# Minibinder variants against a ferritin

The target is ferritin from Verrucomicrobiota.

Target sequence: MKITKKVSDLLNEQFYNELYAAHIYFAMSAALRHSPYQGMSKWMHIQAKEEIEHAMKIYEYLIERGVEFKTDSIKKPECDSCGSPLDMFKAAYAHEQKVTAQIEKICDAADEDKDRATSDFLAWFVKEQVEEESNTLKFVRGLEYAGDDKNLLIGVDKWAGSRAE

Starting binder sequence: GEHMKKIIKQAQKAIASLEKLIAAKEEKARVLASSSSSGLERGDIKIQVFMNGLILEEDVQKLKALLAQ

Here is the predicted structure of the unmutated complex.
Amino acid sequence: MKITKKVSDLLNEQFYNELYAAHIYFAMSAALRHSPYQGMSKWMHIQAKEEIEHAMKIYEYLIERGVEFKTDSIKKPECDSCGSPLDMFKAAYAHEQKVTAQIEKICDAADEDKDRATSDFLAWFVKEQVEEESNTLKFVRGLEYAGDDKNLLIGVDKWAGSRAE
Amino acid sequence: GEHMKKIIKQAQKAIASLEKLIAAKEEKARVLASSSSSGLERGDIKIQVFMNGLILEEDVQKLKALLAQ
């Protein structure tokens, strides 16, 4: 089954959207390296690596469908200071919601084209986004619970740092 | 089918067990936190209970939604 230009262009764009997500998480990880919160820095670093893997998963799919991959620039993250840990995880949550919408737009295009292979491929990303939104929201809730309590903030940091590679 | 009905009943029992486990862990953490000699130790325990609670509640809701289909 031949993939349409509309769907393949959206997937090629999504490759860069995933790299942009990786770049955001790297920026937050780098900012946290200058704070007491090295566990949260580790969490962000691991997430950045996973977003690169998401991008590569799209690339491999495009290659399997015979698409000529198109290179583009990688946008700078909109996170100069990144703010507090709570600010960072709120921004991460909001960005995961944006990525979900980007994935859903491709799903809609694939469904319109009756491109079952692409719809099946994207099902993984749909499920992944449910988990990404949930994981980031839990940190928002944990940091809201902690407030300004230093002992609770260190607890959230320890929780974050327990993430396996 | 009959095999699916058995799986659904086992999932319902698992949900009830998980809800009891959450309550038991919250009680144990409360007791342990009240006996802790340091604020960091109490903070760690409180966060562990809070975050695990969010995870377990989410898992229970996913199972309930699946069983309602």

Every structure here, and every conclusion about binding, is a computed prediction rather than a measurement.

## Along the binder's second helix

In the starting binder, our reference, Gly43 grazes the target's Asn151 and Leu152, Lys46 rests on Leu152, and Leu54 meets Lys138. Do Gly43 to Arg, Lys46 to Leu and Leu54 to Phe make predicted binding better or worse?

Worse. The variant cannot be placed reliably on the target. Added bulk at positions 43 and 54 may crowd the interface, but the three effects cannot be separated.

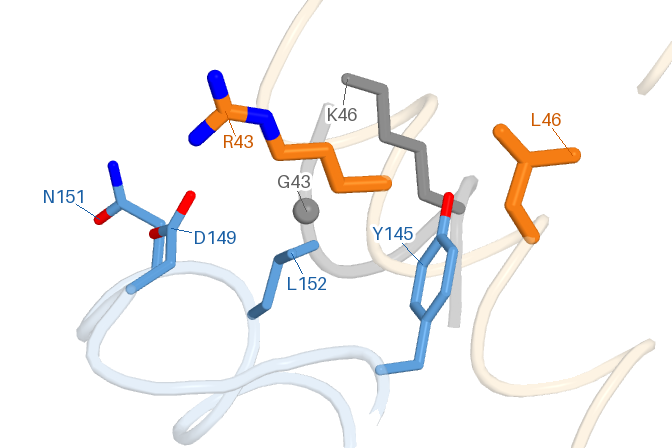
Gly43 to Arg and Lys46 to Leu near the target's Asn151 and Leu152, with old side chains gray, new ones orange and target residues blue. In every panel, a dashed line is a polar contact in that particular model; the discussion ignores those that don't recur across predictions.

Binder Asp44 forms a salt bridge with the target's Lys158, and Ile55 lies against Lys138 and Trp159. Which should bind more tightly, the reference or a variant with Asp44 to Phe and Ile55 to Ala?

The reference, by prediction. The variant's position is uncertain. It gives up both a charge pair and some hydrophobic surface, and either loss could matter.

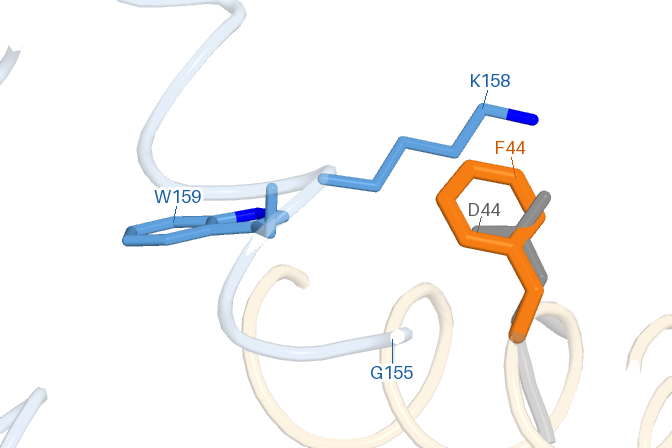
Asp44 to Phe beside the target's Gly155, Lys158 and Trp159.

Binder Leu40 touches the target's Asn151 and Ile154, Phe50 covers Arg141, Gly142 and Tyr145, and Leu54 meets Lys138. Could Leu40 to Gly, Phe50 to Glu and Leu54 to Phe weaken the interaction?

Yes, they are predicted to weaken it, and no dependable complex emerges. Glycine removes a side chain and glutamate puts charge where a ring lay, so lost nonpolar contact is a plausible cause.

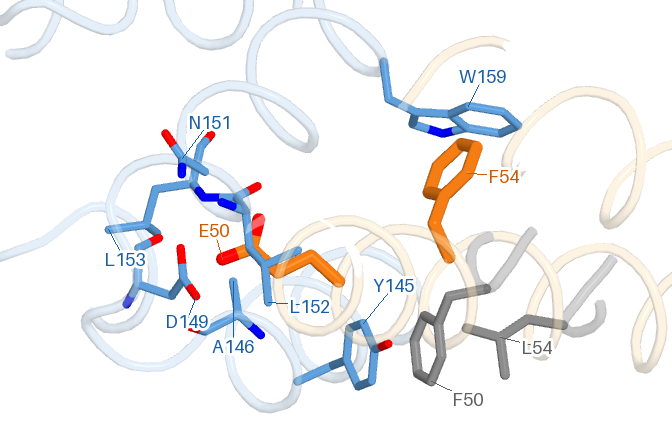
Phe50 to Glu and Leu54 to Phe, overlaid on the reference's placement, with target residues including Tyr145, Leu152 and Trp159.

Binder Met51 sits against the target's Lys138 and Trp159, while Lys46 touches Leu152 and Phe50 spans Arg141, Gly142 and Tyr145. Would a variant with Lys46 to Leu, Phe50 to Tyr and Met51 to Trp outcompete the reference?

No, it is expected to lose, and its docking is unresolved. Rigid tryptophan may not fit where flexible methionine does, though the other replacements could also be responsible.

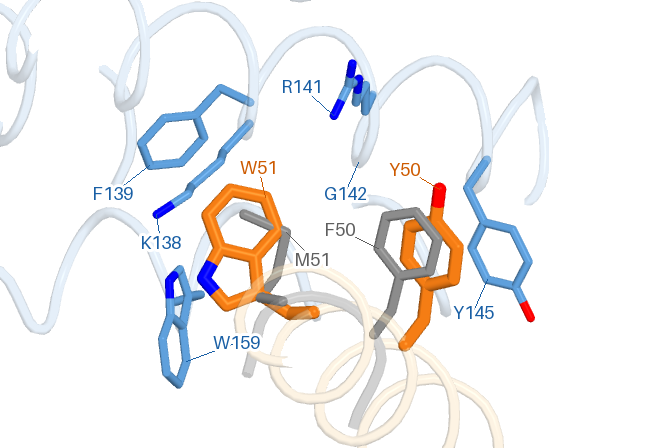
Met51 to Trp and Phe50 to Tyr among the target's Lys138, Arg141, Tyr145 and Trp159.

## Around the target's Asn151 and Leu152

Binder Gly39 only brushes the target's Asn151. Does Gly39 to Phe leave predicted binding better or worse?

Worse. This replacement alone leaves the binder without a trustworthy placement. The site may have little room for a side chain, or may need glycine's backbone freedom.

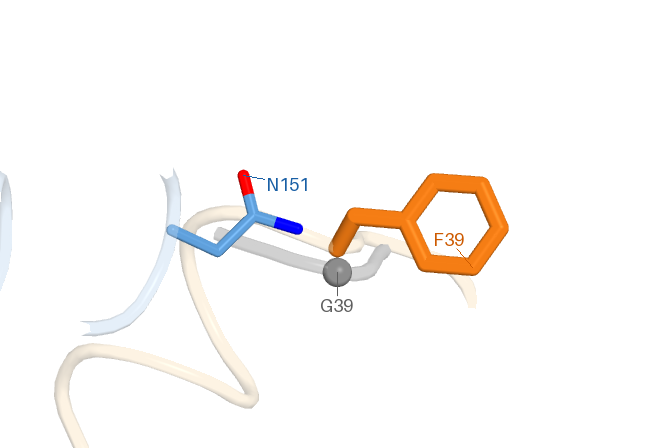
Gly39 to Phe near the target's Asn151.

Binder Ile47 nestles among the target's Tyr145, Leu152, Gly155 and Val156. Which should hold the target more tightly, the Ile47 to Trp variant or the reference?

The reference is predicted to, and the variant has no clear binding arrangement. This largely hydrophobic hollow probably suits isoleucine's particular shape, so a larger nonpolar group need not help.

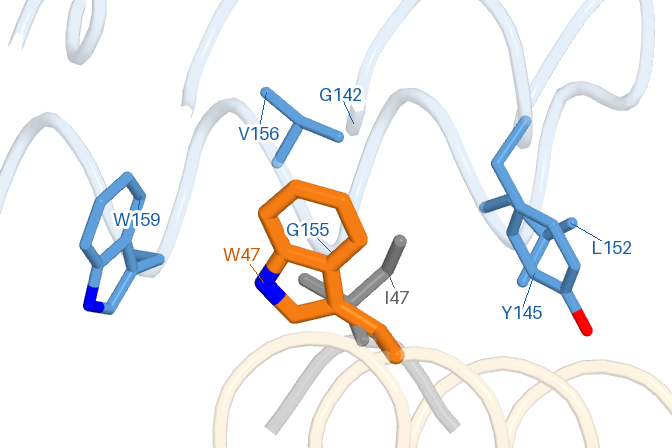
Ile47 to Trp among the target's Tyr145, Leu152, Gly155 and Val156.

Binder Asn52 touches the target's Trp159, Gly39 skims Asn151, and Ile47 occupies the hollow by Leu152. Could combining Gly39 to Ser, Ile47 to Trp and Asn52 to Ile weaken the interaction?

Yes, the prediction is weaker binding, again with uncertain geometry. Trp47 is unfavorable by itself, so this says little about its companions except that they do not rescue it.

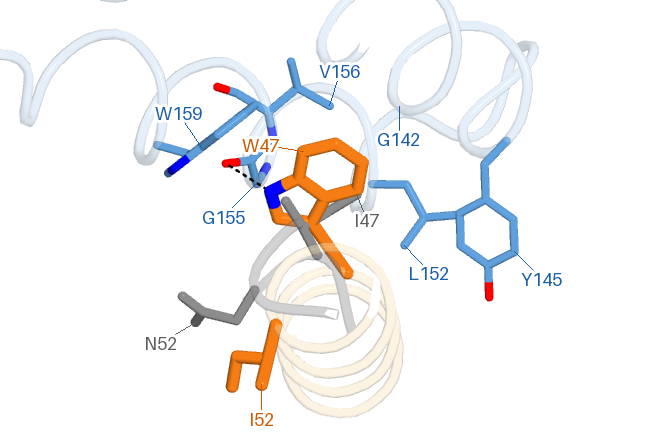
Ile47 to Trp and Asn52 to Ile near the target's Tyr145, Leu152 and Trp159.

## Beside the target's Ile154, Lys158 and Trp159

Binder Leu40 contacts the target's Asn151 and Ile154, Gln48 leans on Trp159, and Leu54 on Lys138. Would a variant with Leu40 to Met, Gln48 to Val and Leu54 to His outcompete the reference?

No, it is predicted to lose, and the model cannot settle where it sits. Valine is shorter than glutamine and histidine more polar than leucine, so poorer packing is possible at either site.

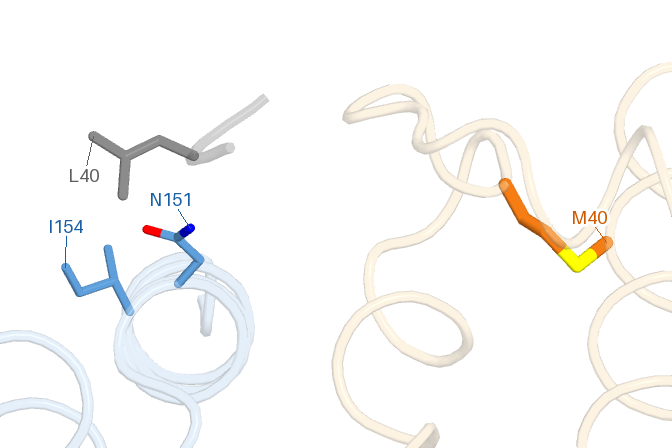
Leu40 to Met, overlaid on the reference's placement, beside the target's Asn151 and Ile154.

Binder Asp44 pairs with the target's Lys158, while Gln48 and Asn52 both touch Trp159. Do Asp44 to Glu, Gln48 to Glu and Asn52 to Arg make predicted binding better or worse?

Better, and this variant becomes the reference. Glu44 keeps the salt bridge, and Glu48 and Arg52 still meet Trp159. Arginine can lie well against an aromatic ring, and Glu48 and Arg52, a turn apart, might pair to steady the helix. No single replacement can take the credit.

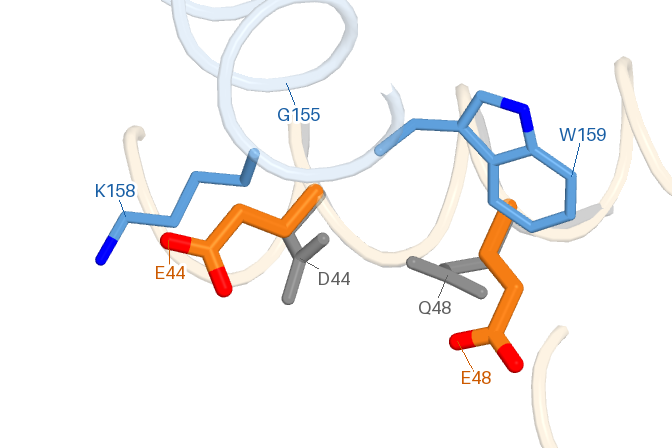
Asp44 to Glu and Gln48 to Glu beside the target's Gly155, Lys158 and Trp159.

Binder Glu44 now bridges to the target's Lys158, between Leu40 on Asn151 and Ile154 and Ile47 in its hollow. Which should bind more tightly, the reference or a variant with Leu40 to Phe, Glu44 to Met and Ile47 to Phe?

The reference, by a wide predicted margin. The variant finds no convincing fit. A ring at position 47 may crowd the hollow, as suspected for tryptophan, though a charge pair and Leu40 are also lost.

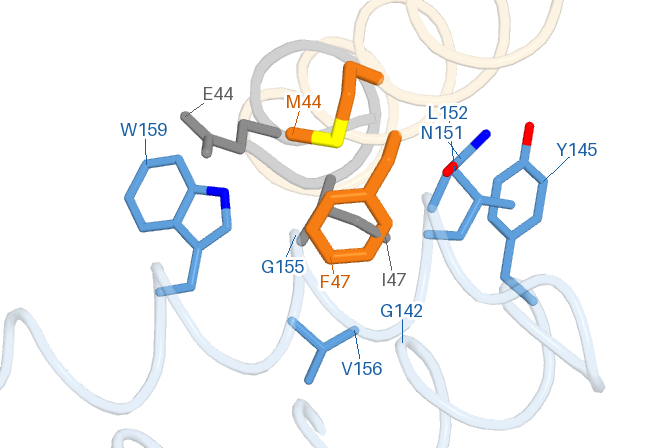
Ile47 to Phe and Glu44 to Met near the target's Tyr145, Leu152, Val156 and Trp159.

## Across the target face from Ile154 to Ser134

Binder Leu54 now touches both Lys138 and Arg141 of the target, and Leu40 still meets Asn151 and Ile154. Could Leu40 to Asn and Leu54 to Tyr weaken the interaction?

Yes, the modelled interaction is much weaker, with no reliable placement. Asparagine is a poor partner for hydrophobic Ile154, and tyrosine may fit less well than leucine against the lysine and arginine stems.

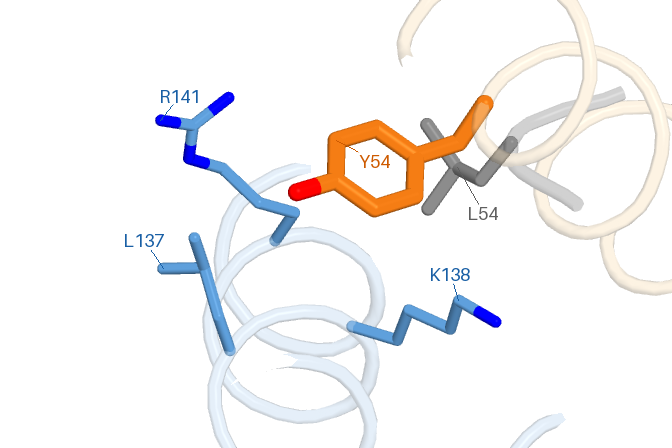
Leu54 to Tyr beside the target's Leu137, Lys138 and Arg141.

With binder Leu40 resting on the target's Asn151 and Ile154, would the Leu40 to Ile variant outcompete the reference?

Yes, it is predicted to, and it becomes the reference. Ile40 keeps Ile154 but no longer presses on Asn151. Branching nearer the backbone may suit this spot, although the contacts alone do not explain the gain.

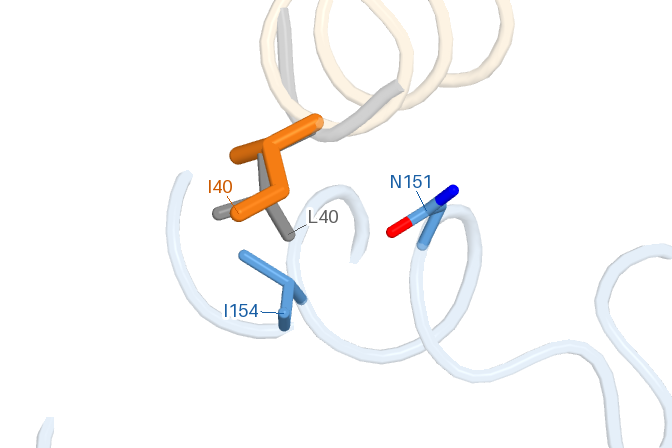
Leu40 to Ile beside the target's Asn151 and Ile154.

Binder Gly39 grazes the target's Asn151, Phe50 covers Arg141, Gly142 and Tyr145, and Ile55 meets Lys138 and Trp159. Do Gly39 to Ala, Phe50 to Tyr and Ile55 to Leu make predicted binding better or worse?

Far worse. All three new residues keep the same partners, so the contacts offer no explanation. Even an added methyl, an added hydroxyl and a shifted branch can be costly together.

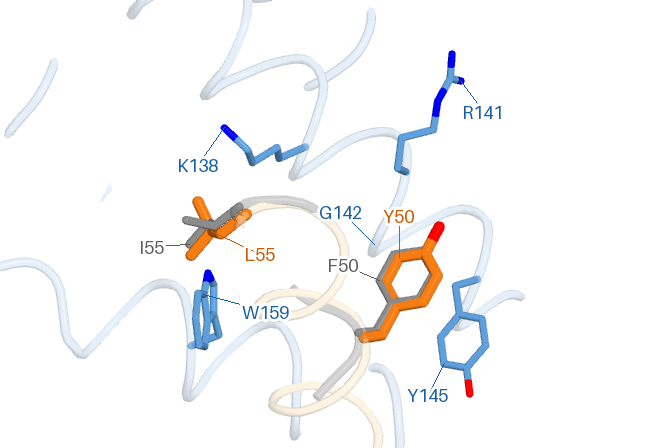
Phe50 to Tyr and Ile55 to Leu against the target's Lys138, Arg141, Tyr145 and Trp159.

Binder Glu58 hydrogen-bonds to the target's Ser134 and forms a salt bridge with Lys138, while Leu54 lies on Lys138 and Arg141. Which should bind more tightly, a variant with Leu54 to Phe and Glu58 to Gln, or the reference?

The reference is strongly favored in the prediction, and the variant's location is unclear. Neutral glutamine cannot form the salt bridge. Every variant with a ring at position 54 also fares worse, though none tests it alone.

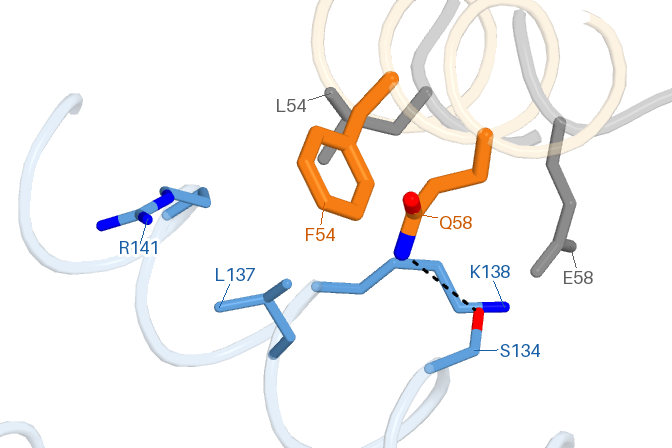
Leu54 to Phe and Glu58 to Gln near the target's Ser134, Lys138 and Arg141.

Binder Ile47 fills the hollow by the target's Leu152, Phe50 lies on Arg141, Gly142 and Tyr145, and Met51 reaches Lys138 and Trp159. Could Ile47 to Leu, Phe50 to Val and Met51 to Thr weaken the interaction?

Yes, a large loss is predicted, with no well-defined complex. Reshaping one central side chain and shortening two others probably leaves gaps in the packing.

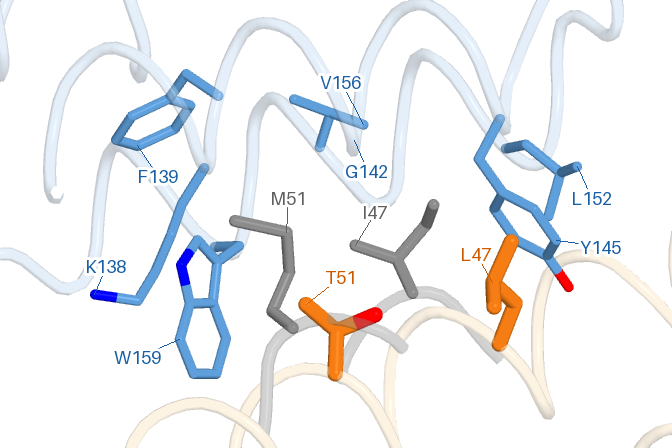
Ile47 to Leu and Met51 to Thr, overlaid on the reference's placement, near the target's Lys138, Tyr145, Leu152 and Trp159.

## Facing the target's Gly155 and Lys158

Binder Glu44 now touches the target's Gly155 as well as pairing with Lys158. Would the Glu44 to Thr variant outcompete the reference?

No, it is expected to lose. Short, neutral Thr44 forms no salt bridge and only skims both residues, which probably accounts for the drop in this setting.

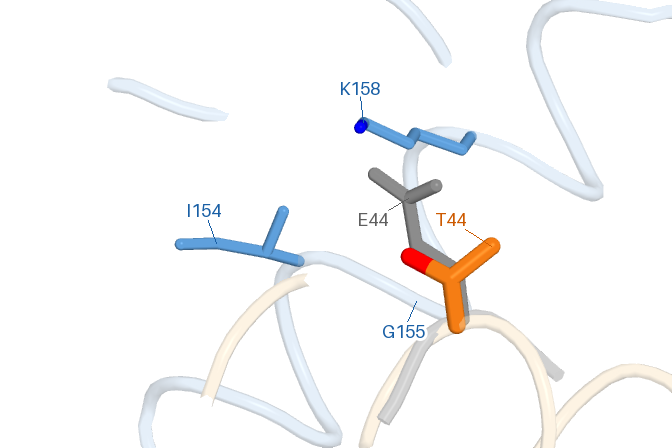
Glu44 to Thr beside the target's Ile154, Gly155 and Lys158.

Binder Ala14, in the first helix, makes no lasting target contact, while Glu44 meets the target's Gly155 and Lys158. Do Ala14 to Val and Glu44 to Thr together make predicted binding better or worse?

Far better, and both are kept. Thr44 now sits against Lys158. Farther along, binder Lys62 gains a salt bridge with the target's Glu131, although binder Glu58 also comes near that like charge. Since Thr44 alone is unfavorable, Val14 makes the difference, at least alongside threonine. It has no steady target contact either, so it may act by adjusting how the binder's helices pack.

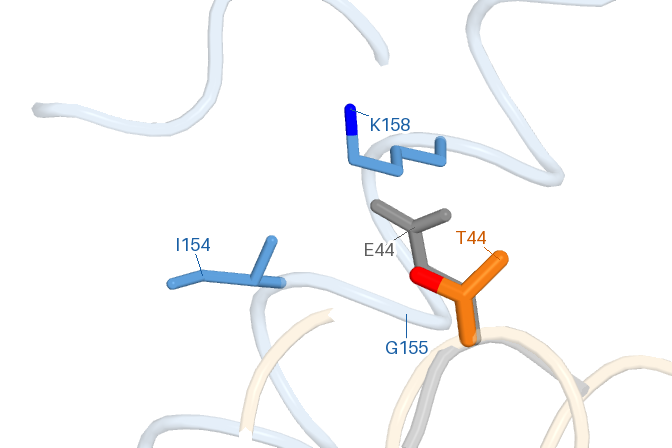
Glu44 to Thr, in the variant carrying Val14, near the target's Ile154, Gly155 and Lys158.

## What this target wants from a binder

That last variant is the best overall, predicted to bind far better than the start through a confidently modelled interface. It carries Ala14 to Val, Leu40 to Ile, Asp44 to Thr, Gln48 to Glu and Asn52 to Arg.

Final binder sequence: GEHMKKIIKQAQKVIASLEKLIAAKEEKARVLASSSSSGIERGTIKIEVFMRGLILEEDVQKLKALLAQ

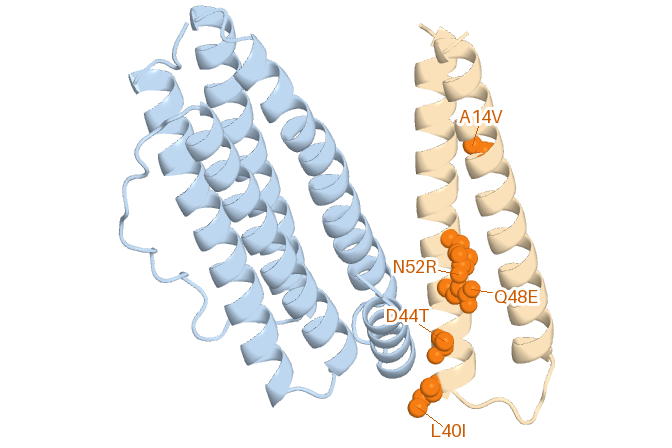
The whole final complex, with the target pale blue, the binder pale orange and side chains that differ from the start as orange spheres.

The predictions favor one helix laying a closely fitted nonpolar stripe along the target. Binder Ile47 fills the hollow by the target's Tyr145, Leu152, Gly155 and Val156, and Phe50 covers Arg141, Gly142 and Tyr145. Aliphatic Met51, Leu54 and Ile55 surround the target's Lys138, with Met51 and Ile55 also reaching Trp159. At one end, Ile40 is preferred to leucine against the target's Ile154.

Around that stripe, the favored design uses long charged side chains: binder Lys46 on the target's Leu152, Glu48 and Arg52 on Trp159, Glu58 on Ser134 and Lys138, and Lys62 on Glu131. Opposite the target's Lys158, glutamate at position 44 is preferred to threonine when position 14 is alanine, yet Thr44 with Val14 does best, so residues away from the interface deserve attention too.

The predictions argue most directly against large rings at binder positions 39 and 47. They also discourage rings at 54, altering Phe50 or Met51, and neutralizing Glu58, though that evidence comes only from combined replacements.